# Nanobody design against a bacterial CopG domain protein

The target is a bacterial CopG domain DNA-binding protein: MGTLTIRLPDDKHQRLKELAKQRNVSLNKLMEEFSTVALAQFDLESRFRVMAARGSVDAGLSILDKLDRAFTKQSK

The starting binder is a nanobody, numbered sequentially like the target: QVQLVESGGGSVQAGGSLRLSCAASGYTFGIPLMAWFRQAPGKGDERVAVIFRLLGSTNYADSVKGRFTISQDNAKNTVYLQMNSLKPEDTALYYCASIRLDFGLELYDNWGQGTQVTVSS

Co-folded model of the target and the binder:
């Protein structure tokens, strides 16, 4: 278990406390959820960059299969 | 509840330029991947351009490489498609799309209504 200490402007600090309350989670849990999504997005783009560098651009774009399928179905 | 609204479409002569915009509203959490798609009568669907918005990686369809540029403005929550050296075959309805992760790490897609681009020869 690691500890991060951050300094925020009072306005943002207060608004994040309000958001955590509305979501019925602690501020720590809210920040953990943000971090999880941010790291997943970082991993997705990092994987694309690695695959593209190896000449496997199509494999690096596999997340877009969901968009491609949705577009084909919705296009009548 | 994310809404994507495209703008900037219109008619232009071959060789001309247009810039499309896709503005996101109804904020959700995360930094979505964004893409432009197009559909023309009698032609198949085509994914034109993609931007991974965290680090700024992009990808383009071969048909538009060197002519189109996707970019973003994080302050306005907007992505752009700069379309140069337009050809009649670029005539299509252009859609903005996003894919995002939520807190459960499930993938959600959102689509705009489309903006028409017409290129006359």

Every structure and effect on binding described here comes from computation, not experiment.

## Trial 1

Suppose the binder's CDR3 leucine 107, which rests against target Ile63 and Lys66, is changed to alanine. What happens to predicted binding?

It weakens. Ala107 makes no steady contact, and binder Asp109 loses its salt bridge to Lys66. A methyl group is probably too short to reach this patch. Leucine stays.

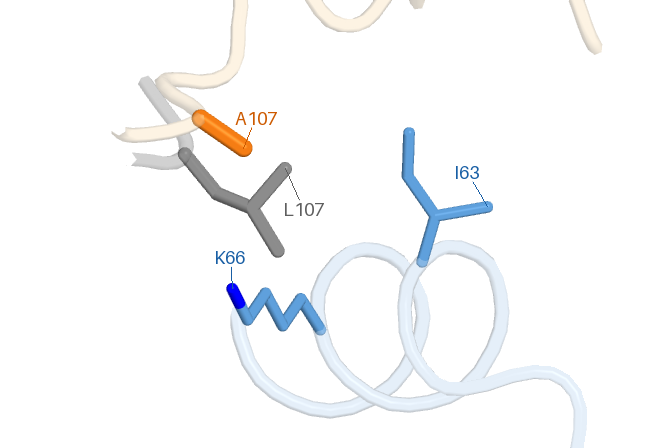
Leucine 107 to alanine beside Ile63 and Lys66, with the old side chain gray, the new one orange and target residues blue. Here and below, any dashes link polar atoms that lie close in one sampled model; some don't hold up in repeat predictions, and the text doesn't count them.

## Trial 2

Is binding preserved on swapping CDR2 arginine 53, which only grazes target Glu45, to histidine?

It is predicted to improve, and this becomes the working design. His53 also only grazes Glu45, while binder Leu105 replaces Leu101 against target Ala40. These contacts do not explain the gain.

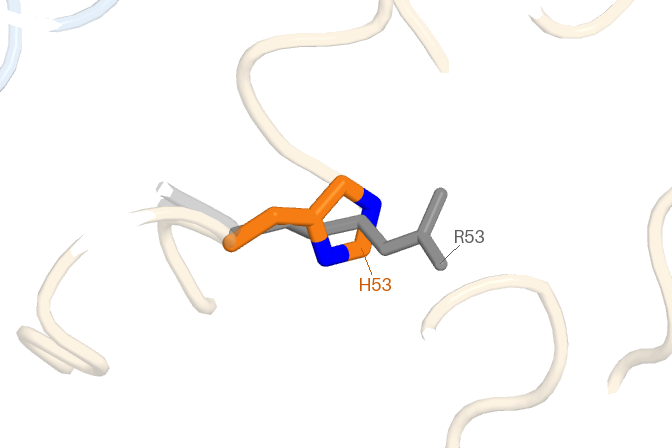
Arginine 53 to histidine, with no target residue close enough to draw.

## Trial 3

CDR2 leucine 54 lies against target Phe42 and hydrogen-bonds to Glu45 through its backbone. Does leucine 54 to methionine outperform the working design?

No, they are predicted to perform alike. Met54 keeps these contacts and adds target Gln41, so either flexible hydrophobic chain seems to fit. The swap is set aside.

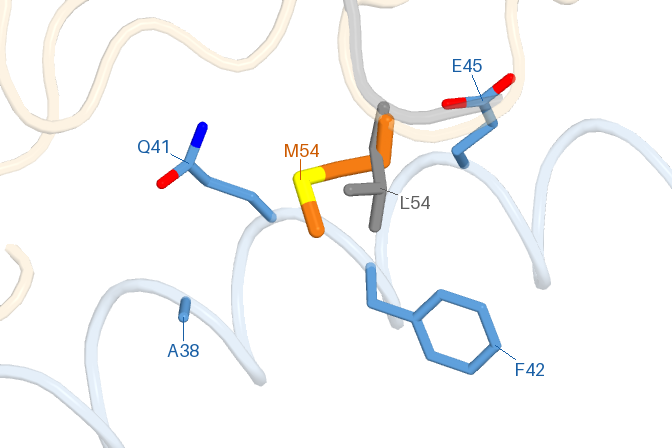
Leucine 54 to methionine beside target Ala38, Gln41, Phe42 and Glu45.

## Trial 4

CDR3 aspartate 109 forms a salt bridge with target Lys66. What does aspartate 109 to leucine do to predicted affinity?

It reduces it sharply. Leu109 merely brushes target Ala70, and binder Asn59 loses target Phe48. Removing the lysine's charge partner probably contributes, and aspartate stays.

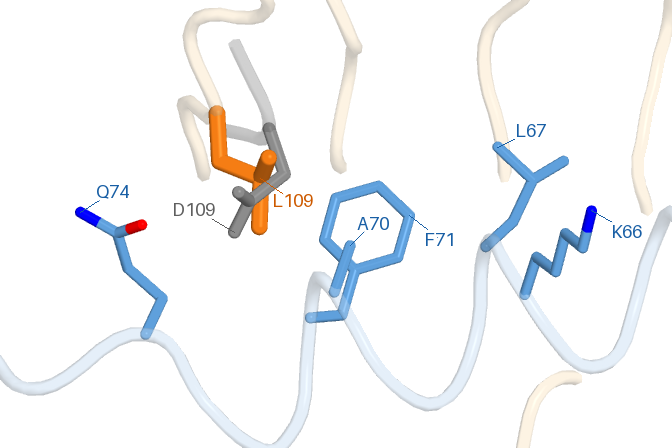
Aspartate 109 to leucine near target Lys66, Leu67, Ala70 and Phe71.

## Trial 5

CDR1 proline 32 sits against target Gln41 and Leu44. Would proline 32 to alanine help or hurt?

Neither, the prediction suggests. Ala32 only skims target Gln41 and Ile63, and binder Phe52 loses target Leu61. The proline ring appears dispensable, but the working design is unchanged.

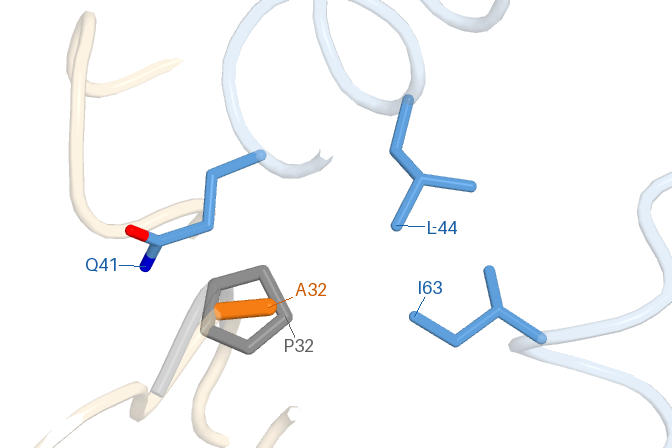
Proline 32 to alanine near target Gln41, Leu44 and Ile63.

## Trial 6

Three swaps come together: proline 32 to alanine (by target Gln41 and Leu44), leucine 54 to methionine (by Phe42 and Glu45), and leucine 107 to glutamate (by Ile63 and Lys66). Is this likely to harm binding?

No, it is likely beneficial, and all three enter the working design. Ala32 touches lightly, Met54 adds target Ala38 and Gln41, and Glu107 retains leucine's contacts. Binder Phe52 gains target Leu44, and Leu101 regains Ala40.

Glutamate offers reach and a charge that may suit Lys66, though no salt bridge appears. The other swaps were neutral singly, but glutamate is never tested alone, so the credit belongs to the combination.

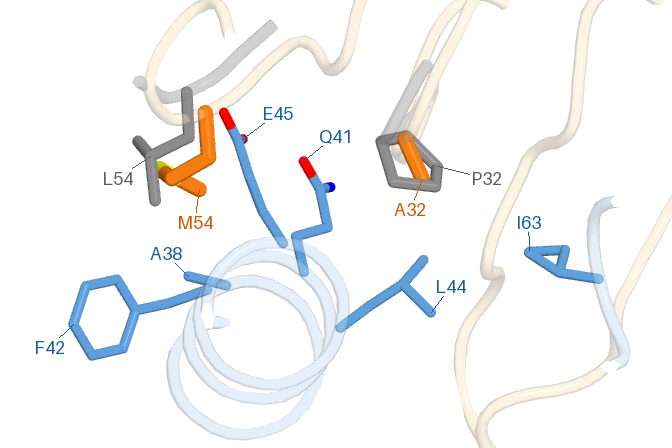
Leucine 54 to methionine and proline 32 to alanine near target Gln41, Phe42, Leu44 and Glu45.

## Trial 7

CDR2 serine 57 hydrogen-bonds to target Glu45 and Arg49 and touches Phe48. Suppose serine 57 to glutamate is introduced. What happens?

Binding probably weakens. Glu57 gains a salt bridge to Arg49 but brings its negative charge close to Glu45, and binder Leu55 loses its backbone bond to Arg49. Those costs seem to outweigh the new bridge, so serine stays.

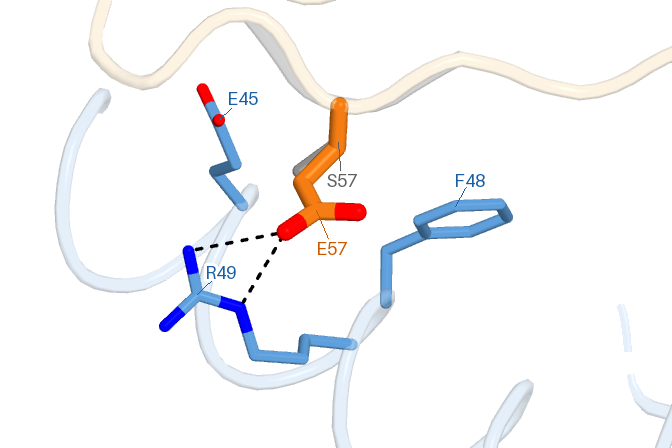
Serine 57 to glutamate beside target Glu45, Phe48 and Arg49.

## Trial 8

Is binding preserved when CDR2 asparagine 59, which contacts target Phe48, changes to histidine?

Yes, it is predicted to be essentially preserved. His59 reaches target Val57 as well as Phe48, apparently to little benefit. Asparagine remains.

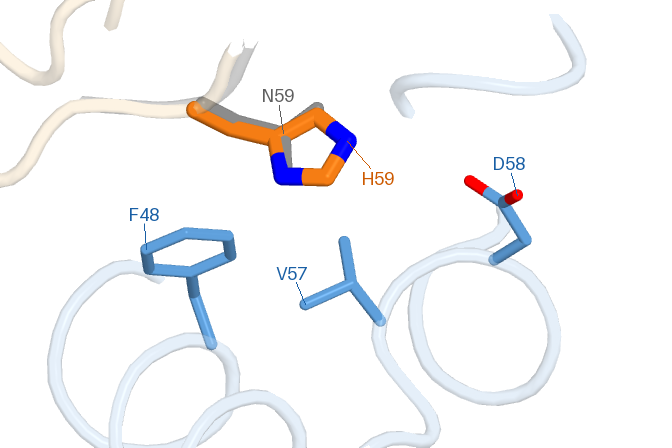
Asparagine 59 to histidine near target Phe48, Val57 and Asp58.

## Trial 9

This variant combines alanine 32 to glycine, phenylalanine 52 to valine and glycine 56 to lysine. Ala32 skims target Gln41 and Leu44; in CDR2, Phe52 nestles among Leu44, Glu45, Phe48 and Leu61, and Gly56's backbone bonds to Glu45. Does it outperform the working design?

No, it is predicted to do far worse and is dropped. No reliable binding arrangement emerges. Losing the aromatic ring or constraining the glycine backbone could be responsible, but the swaps cannot be separated.

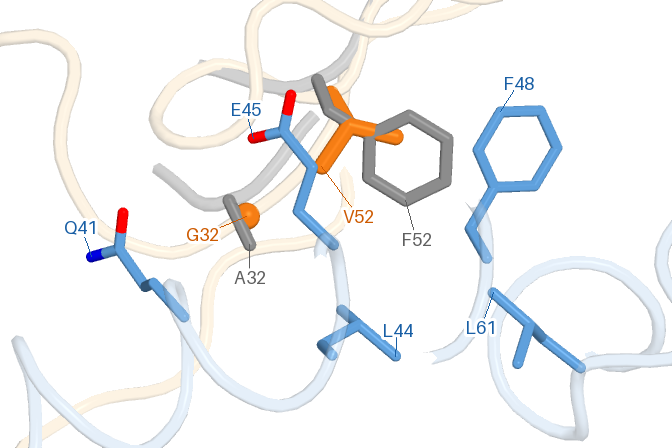
Phenylalanine 52 to valine and alanine 32 to glycine, overlaid on the earlier pose near target Gln41, Leu44, Phe48 and Leu61.

## Trial 10

CDR3 isoleucine 99 meets target Ile63 and Leu67. What does isoleucine 99 to valine do to predicted affinity?

It leaves it about the same. Val99 keeps both partners, although binder Glu107 loses target Lys66. A smaller branched hydrophobe seems sufficient, but isoleucine stays.

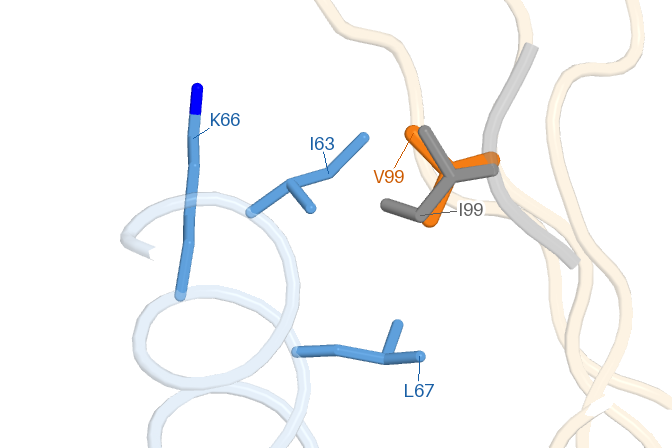
Isoleucine 99 to valine beside target Ile63, Lys66 and Leu67.

## Trial 11

CDR2 Leu55 contacts target Phe42, Glu45 and Arg49, Ile99 meets Ile63 and Leu67, and Asp109 touches Lys66. Would leucine 55 to glycine, isoleucine 99 to methionine and aspartate 109 to arginine together help or hurt?

They are predicted to hurt, and none is kept. Gly55 retains only a backbone bond to Glu45, Met99 keeps only Ile63, and Arg109 moves to Leu67. The binder shifts, pulling its framework Phe37 off target Leu67 and Phe71. Lost hydrophobic cover and a positive charge near Lys66 may both contribute.

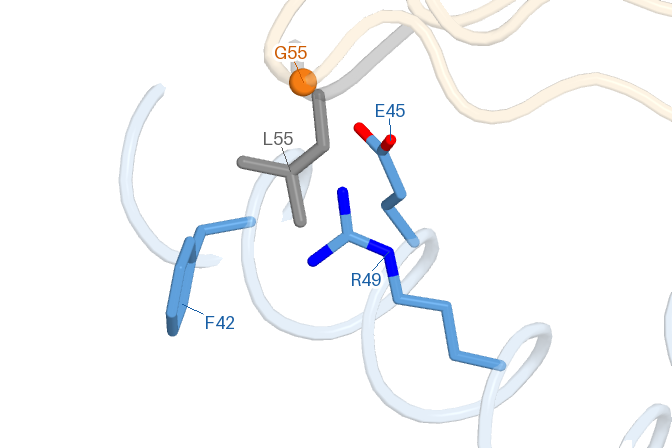
Leucine 55 to glycine beside target Phe42, Glu45 and Arg49.

## Trial 12

In CDR1, Ile31 grazes target Gln41 and Leu33 contacts Ile63, while CDR3 Asp102 skims Val37. Are isoleucine 31 to alanine, leucine 33 to isoleucine and aspartate 102 to tyrosine likely to be harmful together?

Yes, likely very harmful, and the trio is discarded. The binder cannot be placed with confidence. The modest original contacts do not explain this; altered loop shapes might.

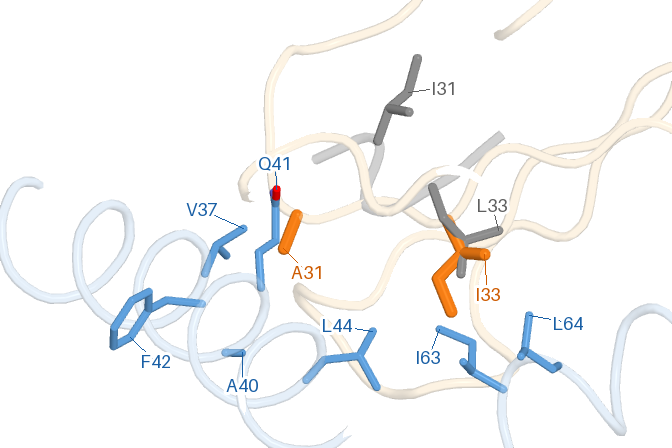
Leucine 33 to isoleucine and isoleucine 31 to alanine, overlaid on the earlier pose near target Gln41, Leu44 and Ile63.

## Trial 13

Suppose alanine 35, at the end of CDR1 and just within reach of target Leu67, becomes phenylalanine. What happens to predicted binding?

It weakens greatly. Phe35 finds no lasting contact, binder Phe37 loses target Leu67 and Asp68, and binder Asp45 loses Phe71. The ring probably crowds the framework's contact surface. Alanine stays.

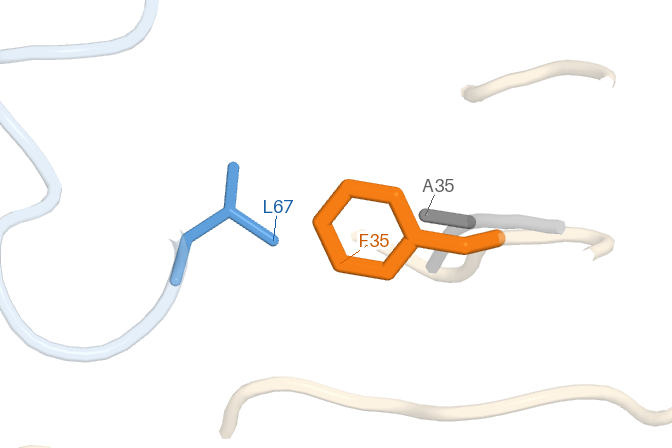
Alanine 35 to phenylalanine near target Leu67.

## Trial 14

Met54 and Leu55 cover the target from Ala38 to Arg49, and CDR3 Leu105 lies on Thr36, Val37 and Ala40. Is binding preserved with methionine 54 to isoleucine, leucine 55 to tryptophan and leucine 105 to tryptophan?

No, it is predicted to fall, so none carries forward. Ile54 loses Ala38, Trp55 adds Ser46 but loses the backbone bond to Arg49, and Trp105 keeps only Thr36. The bulky rings may fit poorly, though no swap is isolated.

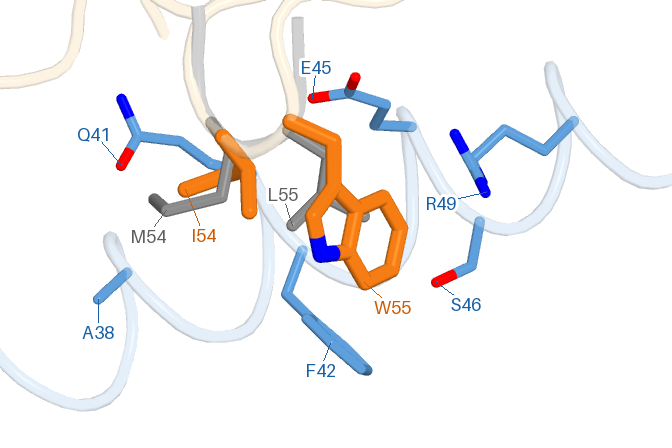
Leucine 55 to tryptophan and methionine 54 to isoleucine near target Phe42, Glu45, Ser46 and Arg49.

## Trial 15

Ala32 skims target Gln41 and Leu44, Ile99 meets Ile63 and Leu67, and Asp102 grazes Val37. Does combining alanine 32 to methionine, isoleucine 99 to glutamine and aspartate 102 to glutamate outperform the working design?

No, it is predicted to underperform and is set aside. Met32 presses against Gln41, Leu44 and Ile63, Gln99 bonds to Ile63's backbone while touching Leu67, and Glu102 still grazes Val37. Binder Phe52 loses Leu44, and Glu107 loses Ile63. Crowding by methionine or a polar amide on a hydrophobic patch could be the cost.

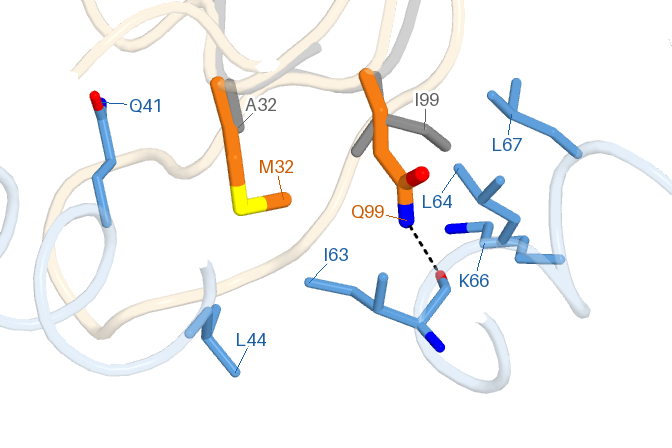
Isoleucine 99 to glutamine and alanine 32 to methionine near target Gln41, Leu44, Ile63 and Leu67.

## Trial 16

Leu105 covers target Thr36, Val37 and Ala40. What does leucine 105 to isoleucine do to predicted affinity?

It cuts it severely. Ile105 holds no steady contact, and binder Asp45 and Tyr95 lose target Phe71. The side chains are isomers, so shape probably matters: isoleucine branches closer to the backbone. Leucine stays.

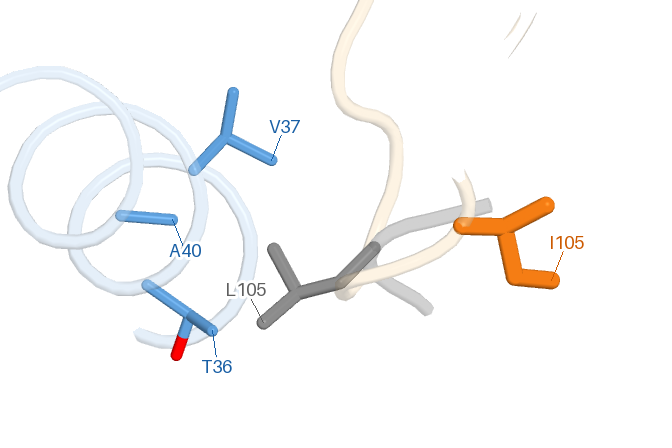
Leucine 105 to isoleucine near target Thr36, Val37 and Ala40.

## Trial 17

Leu33 touches target Ile63, Leu55 spans Phe42, Glu45 and Arg49, and Asp109 touches Lys66. Would leucine 33 to glutamine, leucine 55 to valine and aspartate 109 to glutamate help or hurt?

Together they are expected to hurt, and are not kept. Gln33 still meets Ile63, but Val55 loses Arg49, as does binder Ser57's hydrogen bond. Glu109 only brushes Lys66, Leu67 and Ala70. Loosening around Arg49 is one plausible cause.

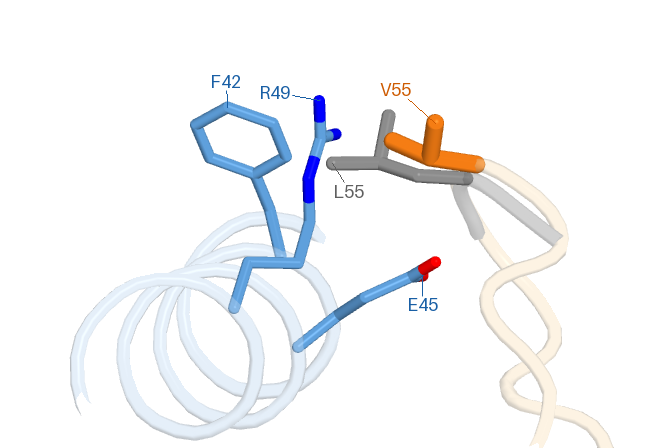
Leucine 55 to valine beside target Phe42, Glu45 and Arg49.

## Trial 18

Asn59 contacts target Phe48. Is asparagine 59 to tryptophan likely to harm binding?

No, it is likely beneficial, and it joins the working design. Trp59 has the same partner, but its broad ring system probably covers Phe48 better than asparagine or the smaller histidine.

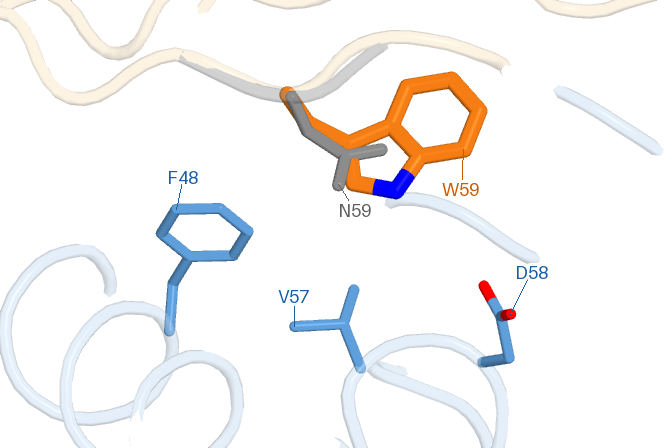
Asparagine 59 to tryptophan near target Phe48, Val57 and Asp58.

## What this target wants

The best design carries Ala32, His53, Met54, Trp59 and Glu107. It is predicted to bind far better than the start, with moderate confidence in the modelled interface.

Its sequence is: QVQLVESGGGSVQAGGSLRLSCAASGYTFGIALMAWFRQAPGKGDERVAVIFHMLGSTWYADSVKGRFTISQDNAKNTVYLQMNSLKPEDTALYYCASIRLDFGLEEYDNWGQGTQVTVSS

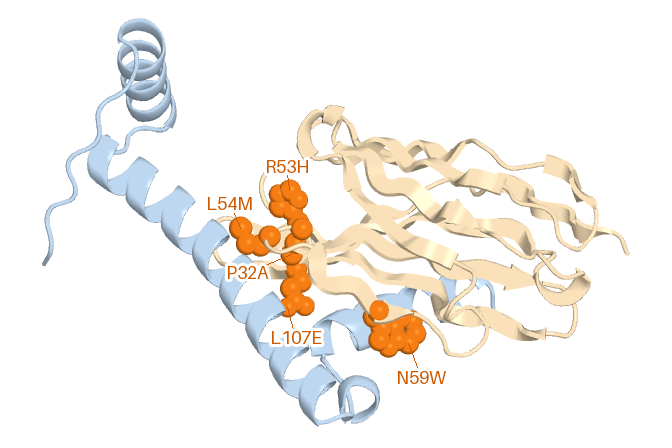
The final complex, with the target pale blue, the binder pale orange and changed side chains as orange spheres.

The predictions favor hydrophobic cover along the target's helices. Binder Phe29, Phe103 and Leu105 cover the region around target Val37, with leucine's shape preferred at 105. Binder Phe52 and Trp59 bring aromatic rings to target Phe48, and position 54 accepts leucine or methionine against Phe42. Binder Phe37, Tyr95 and Trp111 gather around target Phe71, while isoleucine or valine at 99 meets Ile63 and Leu67.

On the polar side, the favored designs keep the CDR2 backbone and a small, neutral Ser57 bonded to target Glu45 and Arg49. They also retain binder Arg47's salt bridge to target Asp68, histidine at 53, aspartate at 109, and enough length at 107 to reach Ile63 and Lys66.

The predictions argue against bulk at binder position 35, negative charge at 57, isoleucine at 105, alanine at 107 and leucine at 109. Extra contacts alone are a poor guide, since several swaps add them with no computed gain.